The surface this binder covers is built from a helix, neighbouring strands and several loops, and it mixes exposed hydrophobic side chains with polar groups. It belongs to a fibronectin type III domain-containing protein from Listeria monocytogenes.

Target sequence: MLLLLNPNAPRKVTNVKSTNITPTGADISWNSVTGANSYVIRYGVDGQTNDRLHYSETASFTLDDAVFAGELAGLKVNVYIQAFEKIYTGADEIAKANAAMVDNADVWSNVCTIDFPSK

Starting minibinder, 79 residues: QELSIEDLESLLFNTRFRMRVAFDPDAGDRNGVASQAQAEQYVQLEQQGNLTEEQRELIREYRRLLREYRRAVRRARRQ

Here is the predicted structure of the unmutated complex.
């Protein structure tokens, strides 16, 4: 079982919610996890399986057109969060997220589905 | 012994991430994971016999997790 859940990983993230939803972005928050010092955000368009990653050192994240590298308006986006004990370094937030996933990937949160309004 | 559907989905996603790293280390888009279609393409490469040990292990794990996932889904339908 080479890719089993890591017993040292922080507990599963819960209560992933979105607020301030506009055609160009949304704020996302979740319950902080005891022992976690960073989080990886996984997001992707509903019905697609090529989700992208981002990184936060707090229990919150803003998903906007800049992060998405495209237009969010009218899209249905699924968001998942994973907690990590360590803080990761890297050239950018994508590099930090990749480092976390290589080091200690474990369970993902409940899905938070965001229906972005049209412009 | 019996992983939940959610745990199996997490492990499948994490395995597709590792597959992207192992099979496409120079991919132009370093953000994200192999899609399900990409993972199936990697599985087909096993027929060629030129894989590293890590690549072979990831294919075996991916197949195993898929089987467990499908069994778990079938069990949930019967309940």
């Amino acid at each position: 079982m080479l890719l089993l859940l890591n017993p040292n990983a922080p507990r599963k993230v819960t209560n992933v919610k979105s607020t301030n939803i506009t055609p160009t972005g949304a704020d996302i928050s979740w319950n902080s996890v005891t022992g976690a010092n960073s989080y990886v955000i996984r997001y992707g368009v509903d019905g697609q399986t090529n989700d992208r990653l981002h990184y936060s050192e707090t229990a919150s994240f803003t998903l906007d057109d800049a992060v998405f590298a495209g237009e969010l308006a009218g899209l249905k986006v699924n968001v998942y969060i994973q907690a990590f004990e360590k803080i990761y370094t890297g050239a950018d937030e994508i590099a930090k997220a990749n480092a976390a996933m290589v080091d200690n990937a474990d369970v993902w949160s409940n899905v938070c589905t965001i229906d972005f309004p049209s412009k | 012994q019996e992983l939940s559907i959610e745990d199996l989905e997490s492990l499948l996603f994490n395995t597709r991430f590792r597959m992207r790293v192992a099979f496409d280390p120079d991919a132009g888009d370093r953000n994200g994971v192999a899609s399900q279609a990409q993972a199936e393409q990697y599985v087909q490469l096993e027929q060629q016999g030129n894989l590293t040990e890590e690549q072979r292990e990831l294919i075996r794990e991916y197949r195993r997790l898929l089987r467990e996932y499908r069994r778990a889904v079938r069990r949930a339908r019967r309940q």

All structures and binding changes described here are computational predictions, not observations. Each variant is made from the reference, the best design so far, and compared with it. Mutations are always in the binder, and target residues are labelled as such.

The first variant combines D7E, F17V, G28A and S35N. Initially, D7 grazes target V107, F17 rests on target L53, N98, M101 and V102, S35 meets target N50, and G28 has no steady partner. The sequence containing these mutations is predicted to bind more tightly and becomes the reference. E7 reaches target L5, V17 keeps target L53 and M101, and N35 moves to target T49. Binder N14 and R18 gain contacts with the target helix, perhaps because valine leaves more room, although no single mutation can be credited.

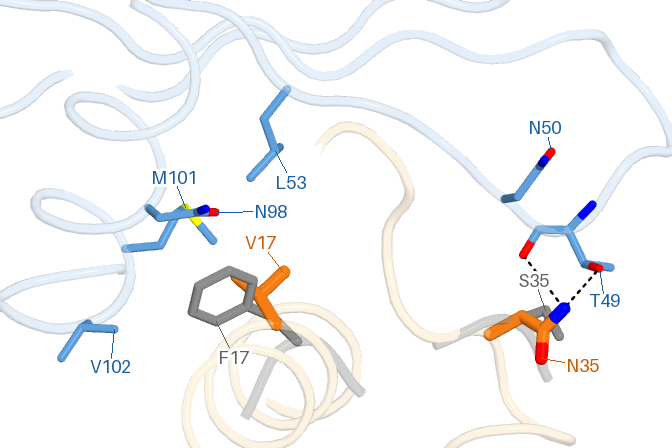
F17V and S35N near target T49, N50, L53 and M101, with old side chains gray, new ones orange and target residues blue. Throughout, dashed lines are the polar contacts of just the one model drawn; some don't hold up in repeat predictions, and the text doesn't count them.

Next come V21F, R30E, N31Q and N35S. V21 lies against target N98 and V102, while the others touch target A95, R52 and T49, respectively. With these mutations, predicted affinity falls sharply. F21 keeps its partners, Q31 hydrogen-bonds to target R52 and S35 returns to target N50, but binder R18 loses its bond to target M101. The bulkier F21 may disturb the fit nearby.

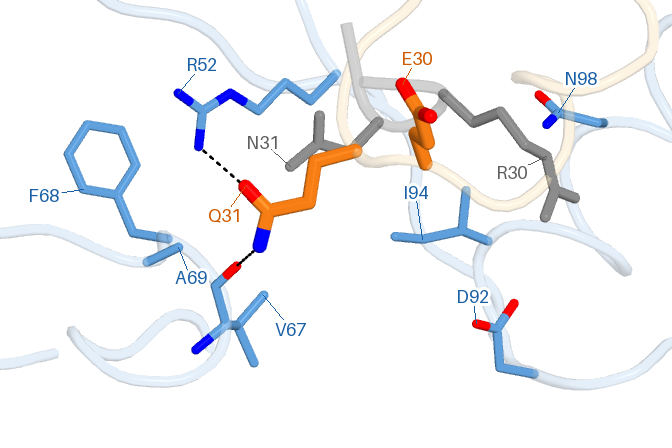
N31Q and R30E beside target R52, D92, I94 and N98.

E7D, R30E, G32A and N35S alter contacts with target L5, A95 and T49, along with a glycine that skims target N50 to R52. Against the reference, this variant loses on predicted affinity. E30 meets target I94, but D7 and S35 make only glancing contact, A32 makes none, and binder V33 loses its backbone bond to target D51. The binder loop probably sits less snugly.

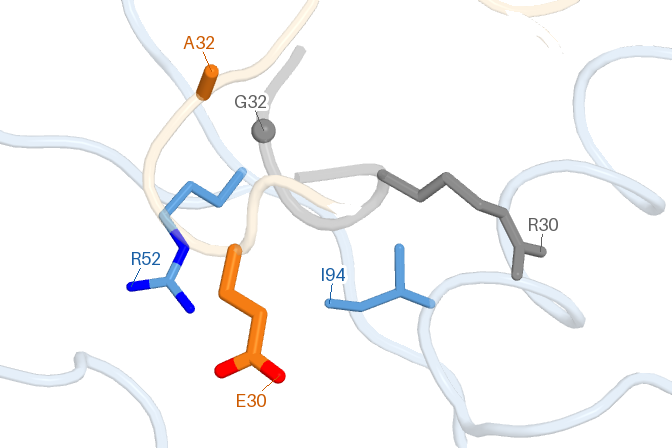
R30E and G32A near target R52 and I94, with the old binder laid onto the new pose.

Another variant carries E6Q, F13H, N14L and G32N. E6 forms a salt bridge with target K12, and F13 nestles among target R42, D51, L53, M101 and W108. N14 hydrogen-bonds to target W108 and the D106 backbone, while G32 makes only light contact. When these mutations are applied, binding is expected to weaken greatly. No reliable bound arrangement emerges, so the new contacts cannot be read.

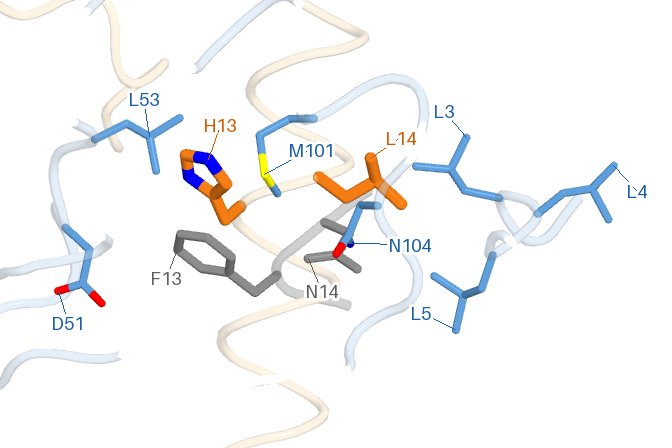
F13H and N14L with target L5, D51, L53 and M101.

R18K, A34P, Q38E and E61I follow. R18 touches target V102 and bonds to the target M101 backbone, E61 touches target L4, and the other two lack steady partners. This sequence is predicted to bind more tightly and becomes the reference. K18 keeps target V102, and I61 meets target L2. P34 brushes target N50, which gains hydrogen bonds to E38 and the binder V33 backbone. Proline restricts backbone motion and may help hold the loop in a suitable shape.

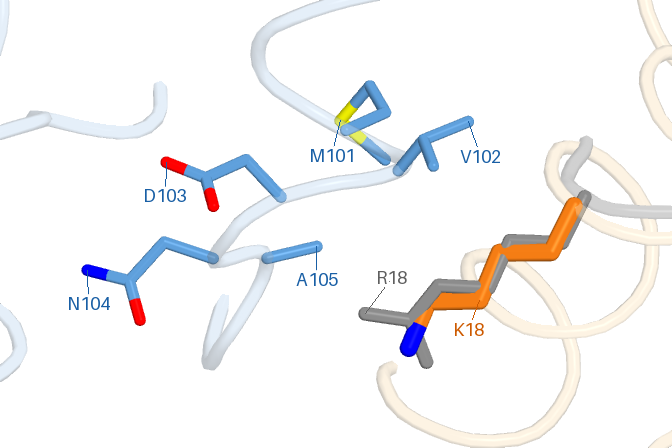
R18K beside target M101, V102 and A105.

R20V and D29A replace an arginine with no steady contact and an aspartate lying against target I94. With this pair, affinity is expected to increase, and both are carried forward. A29 only grazes target I94 and N98, but binder N31 now touches target I94 and bonds to the target L53 backbone, while binder V33 lets go of target D51. Removing a charge beside hydrophobic isoleucine plausibly helps, though R20V may also contribute.

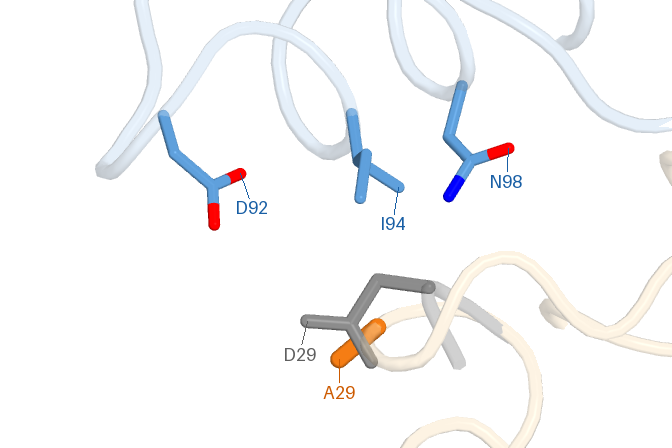
D29A near target D92, I94 and N98.

E53P and R77A change two residues in the binder's fourth helix, neither in steady contact with the target. The variant roughly ties on predicted affinity, so the reference stays. Neither new residue reaches the target, which probably explains the lack of effect.

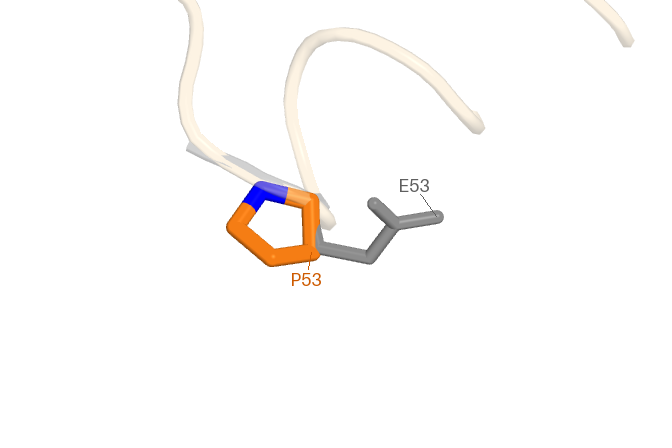
E53P, with no target residue close enough to be drawn.

Now consider L3V, E6D, K18A and N35K. Binder L3 grazes target L3, E6 pairs with target K12, K18 leans on target V102, and N35 now hydrogen-bonds to target T49 and N50. The resulting sequence is predicted to bind more loosely. V3 and D6 have no steady partners, A18 scarcely reaches target V102, and K35 touches target T49 without either hydrogen bond. Shorter reach and lost polar pairing may share the blame.

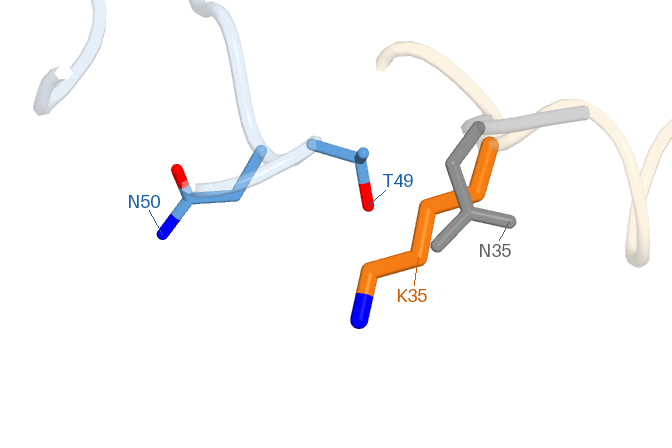
N35K beside target T49 and N50.

F13W and N31E change the ring seated by target M101 and W108 and the asparagine that touches target R52, L53 and I94. With both in place, predicted affinity drops steeply. W13 keeps the same neighbours, whereas E31 loses every steady contact, including the bond to the target L53 backbone. A longer, charged residue seems ill suited there, although tryptophan could also crowd its site.

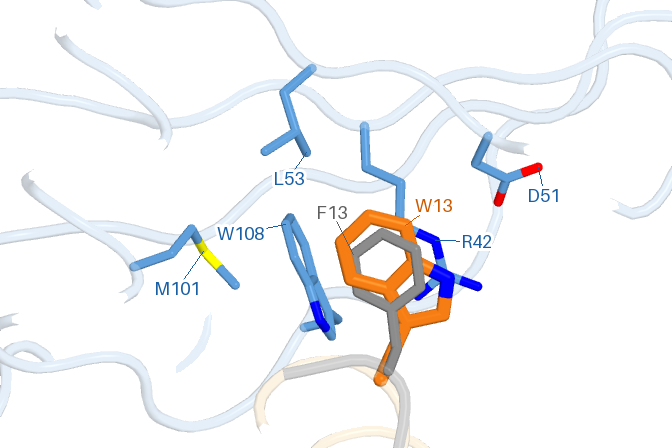
F13W among target R42, D51, L53, M101 and W108.

L11R and N14I both fall in the first helix. L11 touches target L5, and N14 rests on target M101 and A105 while bonding to target D106 and W108. Against the reference, the variant loses heavily on predicted affinity. R11 finds no partner, I14 touches target A105 and D106 without hydrogen bonds, and the binder shifts, breaking its salt bridge to target K12. Asparagine's bonds may fix the helix's position in a way that isoleucine cannot.

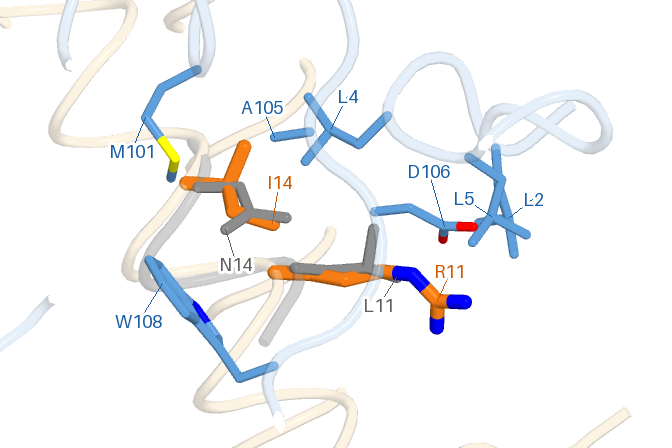
N14I and L11R near target L5, A105, D106 and W108.

S10I, N14L, T15Y and A29F revisit that asparagine. S10 skims target D106 to W108, A29 skims target I94 and N98, and T15 has no steady contact. When these are applied, modelled binding weakens greatly. L14 retains only target A105, the other new side chains make glancing contacts, and the binder shifts again. Added hydrophobic bulk apparently does not make up for directional hydrogen bonds.

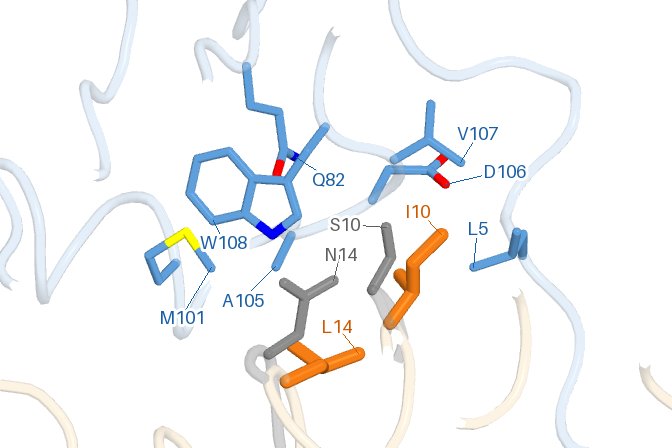
N14L and S10I near target L5, A105, D106 and W108.

E7Y, A29V, P34S and E38Q come together. E7 touches target L5, A29 and P34 make light contacts, and E38 bonds to target N50. This sequence is predicted to bind more loosely. Y7 gains a hydrogen bond to target D106, but V29 and S34 only brush the surface, Q38 disengages, and binder N31 loses its bond to target L53. The losses around the loop seem to outweigh the new bond.

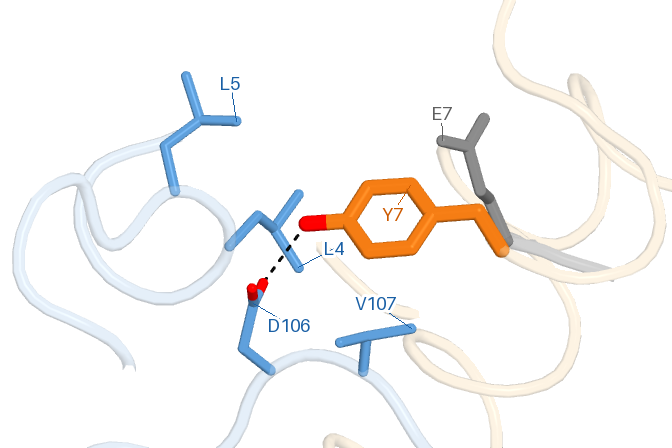
E7Y with target L4, L5, D106 and V107.

The next set is F13V, A28E, V33I and N35L. F13 occupies its site by target W108, the backbones of A28 and V33 bond to target N98 and N50, respectively, and N35 bonds to target T49 and N50. With these mutations, affinity is expected to decrease sharply. V13 reaches only target R42 and W108, I33 grazes target D51, and E28 and L35 lose contact. The loss of hydrogen bonds in and around the loop is a plausible cause, and valine's share cannot be separated.

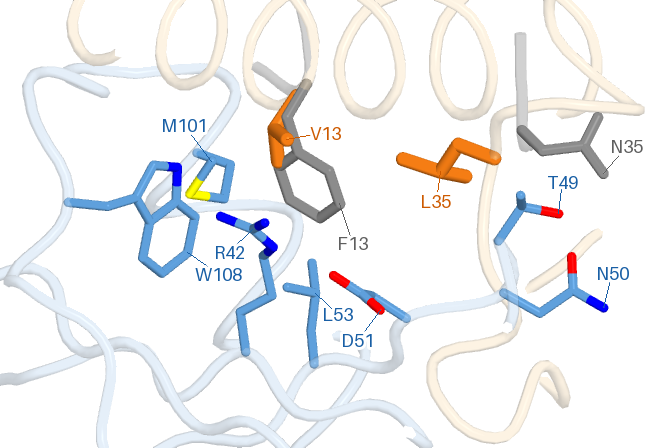
F13V and N35L with target R42, T49, N50 and W108.

E7D and N31Q preserve chemistry but change length, at residues touching target L5 and target R52, L53 and I94, respectively. Against the reference, the pair loses on predicted affinity. Neither new side chain holds a steady contact, suggesting that the same functional group is no substitute when its reach differs.

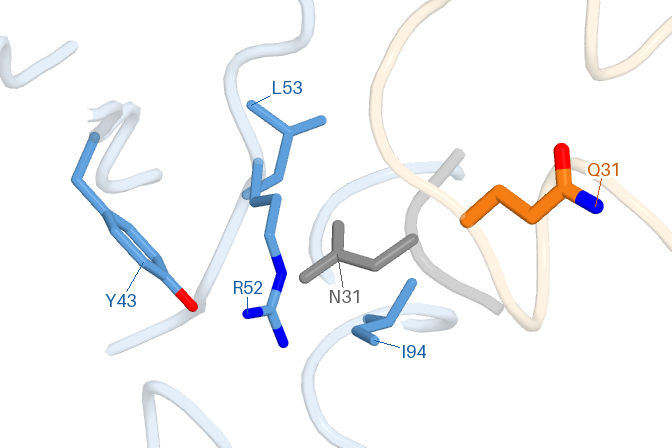
N31Q near target Y43, R52, L53 and I94.

E7D returns with N31G, G32P and Q47G. E7 and N31 have the contacts just described, while G32 and Q47 have no steady ones. When these are applied, predicted binding stays about the same, and the reference is kept. D7 again loses contact, G31 and P32 brush target D51 and R52, and binder V33 regains its backbone bond to target D51. Position 31 may tolerate shrinking better than lengthening, at least beside a proline.

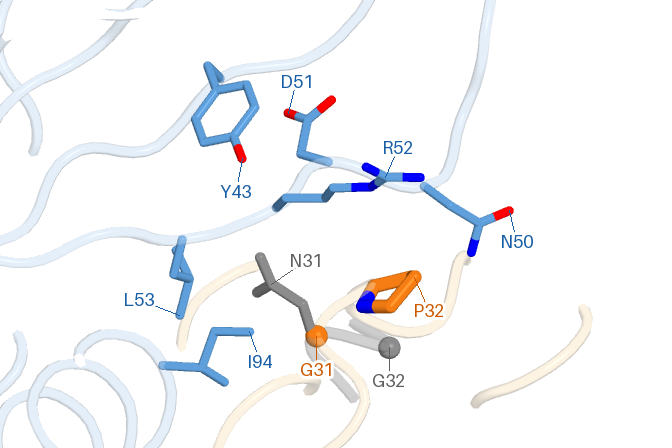
N31G and G32P near target N50, D51, R52 and I94.

V17F and N35T change a valine resting on target L53 and M101 and the asparagine bonded to target T49 and N50. This sequence is predicted to bind far more loosely. F17 adds target N98 and V102, but binder N14, K18 and V21 each lose a contact with that helix. T35 touches target T49 without hydrogen bonding. The large ring may displace its neighbours while the loop loses its grip.

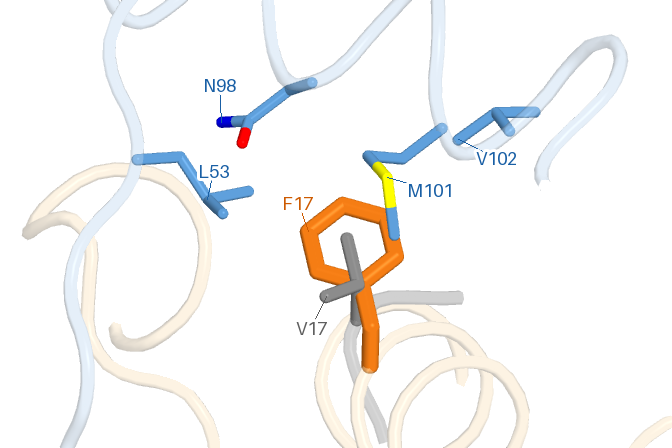
V17F against target L53, N98, M101 and V102.

E6S, F13V, V21M and R64F alter the salt bridge to target K12, the ring by target W108, the contact with target N98 and V102, and the contact with target M1. With these mutations, predicted affinity stays roughly level, and the reference stands. S6 grazes target K12, V13 keeps only target R42 and W108, M21 retains its partners, and F64 has none. Methionine, or renewed contact between binder V33 and target D51, might compensate, but the contacts do not fully explain the tie.

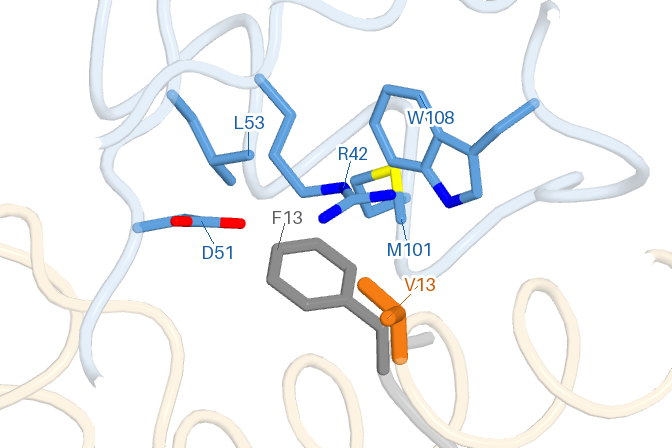
F13V among target R42, D51, L53, M101 and W108.

The best design overall carries D7E, F17V, R18K, R20V, G28A, D29A, A34P, S35N, Q38E and E61I. Its interface is modelled with confidence, and it is predicted to bind far better than the start.

Final sequence: QELSIEELESLLFNTRVKMVVAFDPDAAARNGVPNQAEAEQYVQLEQQGNLTEEQRELIRIYRRLLREYRRAVRRARRQ

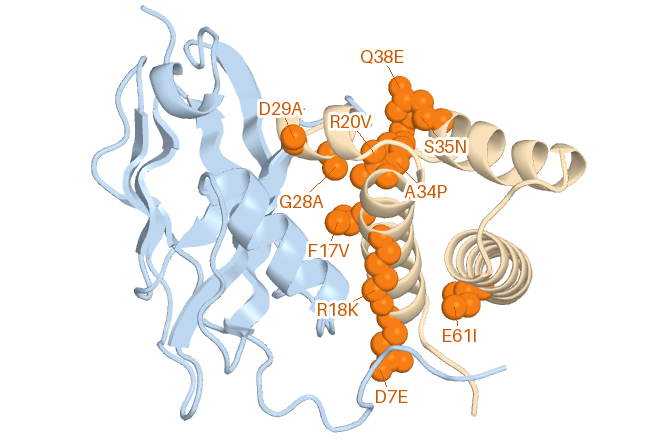
The whole final complex, with the target pale blue, the binder pale orange and side chains that differ from the start as orange spheres.

Against this target, the predictions favor well-placed hydrogen bonds around a modest hydrophobic centre. They most consistently prefer asparagine at binder position 14, bonding to target D106 and W108, and at 35, bonding to target T49 and N50. Every variant replacing either asparagine fares worse, although always alongside other mutations. In the centre, the favored design places F13 and a compact V17 against target L53 and M101, with K18 and V21 along the target helix. Valine at 13 is tolerated in one combination, as is losing the E6 salt bridge.

Around the binder loop, the predictions favor a small, uncharged residue at 29, asparagine at 31 (or glycine followed by proline), and proline at 34 with glutamate at 38 near target N50. They argue against hydrophobic replacements at 14, a large ring at 17, longer side chains at 31, and new contacts gained at the expense of the loop's hydrogen bonds.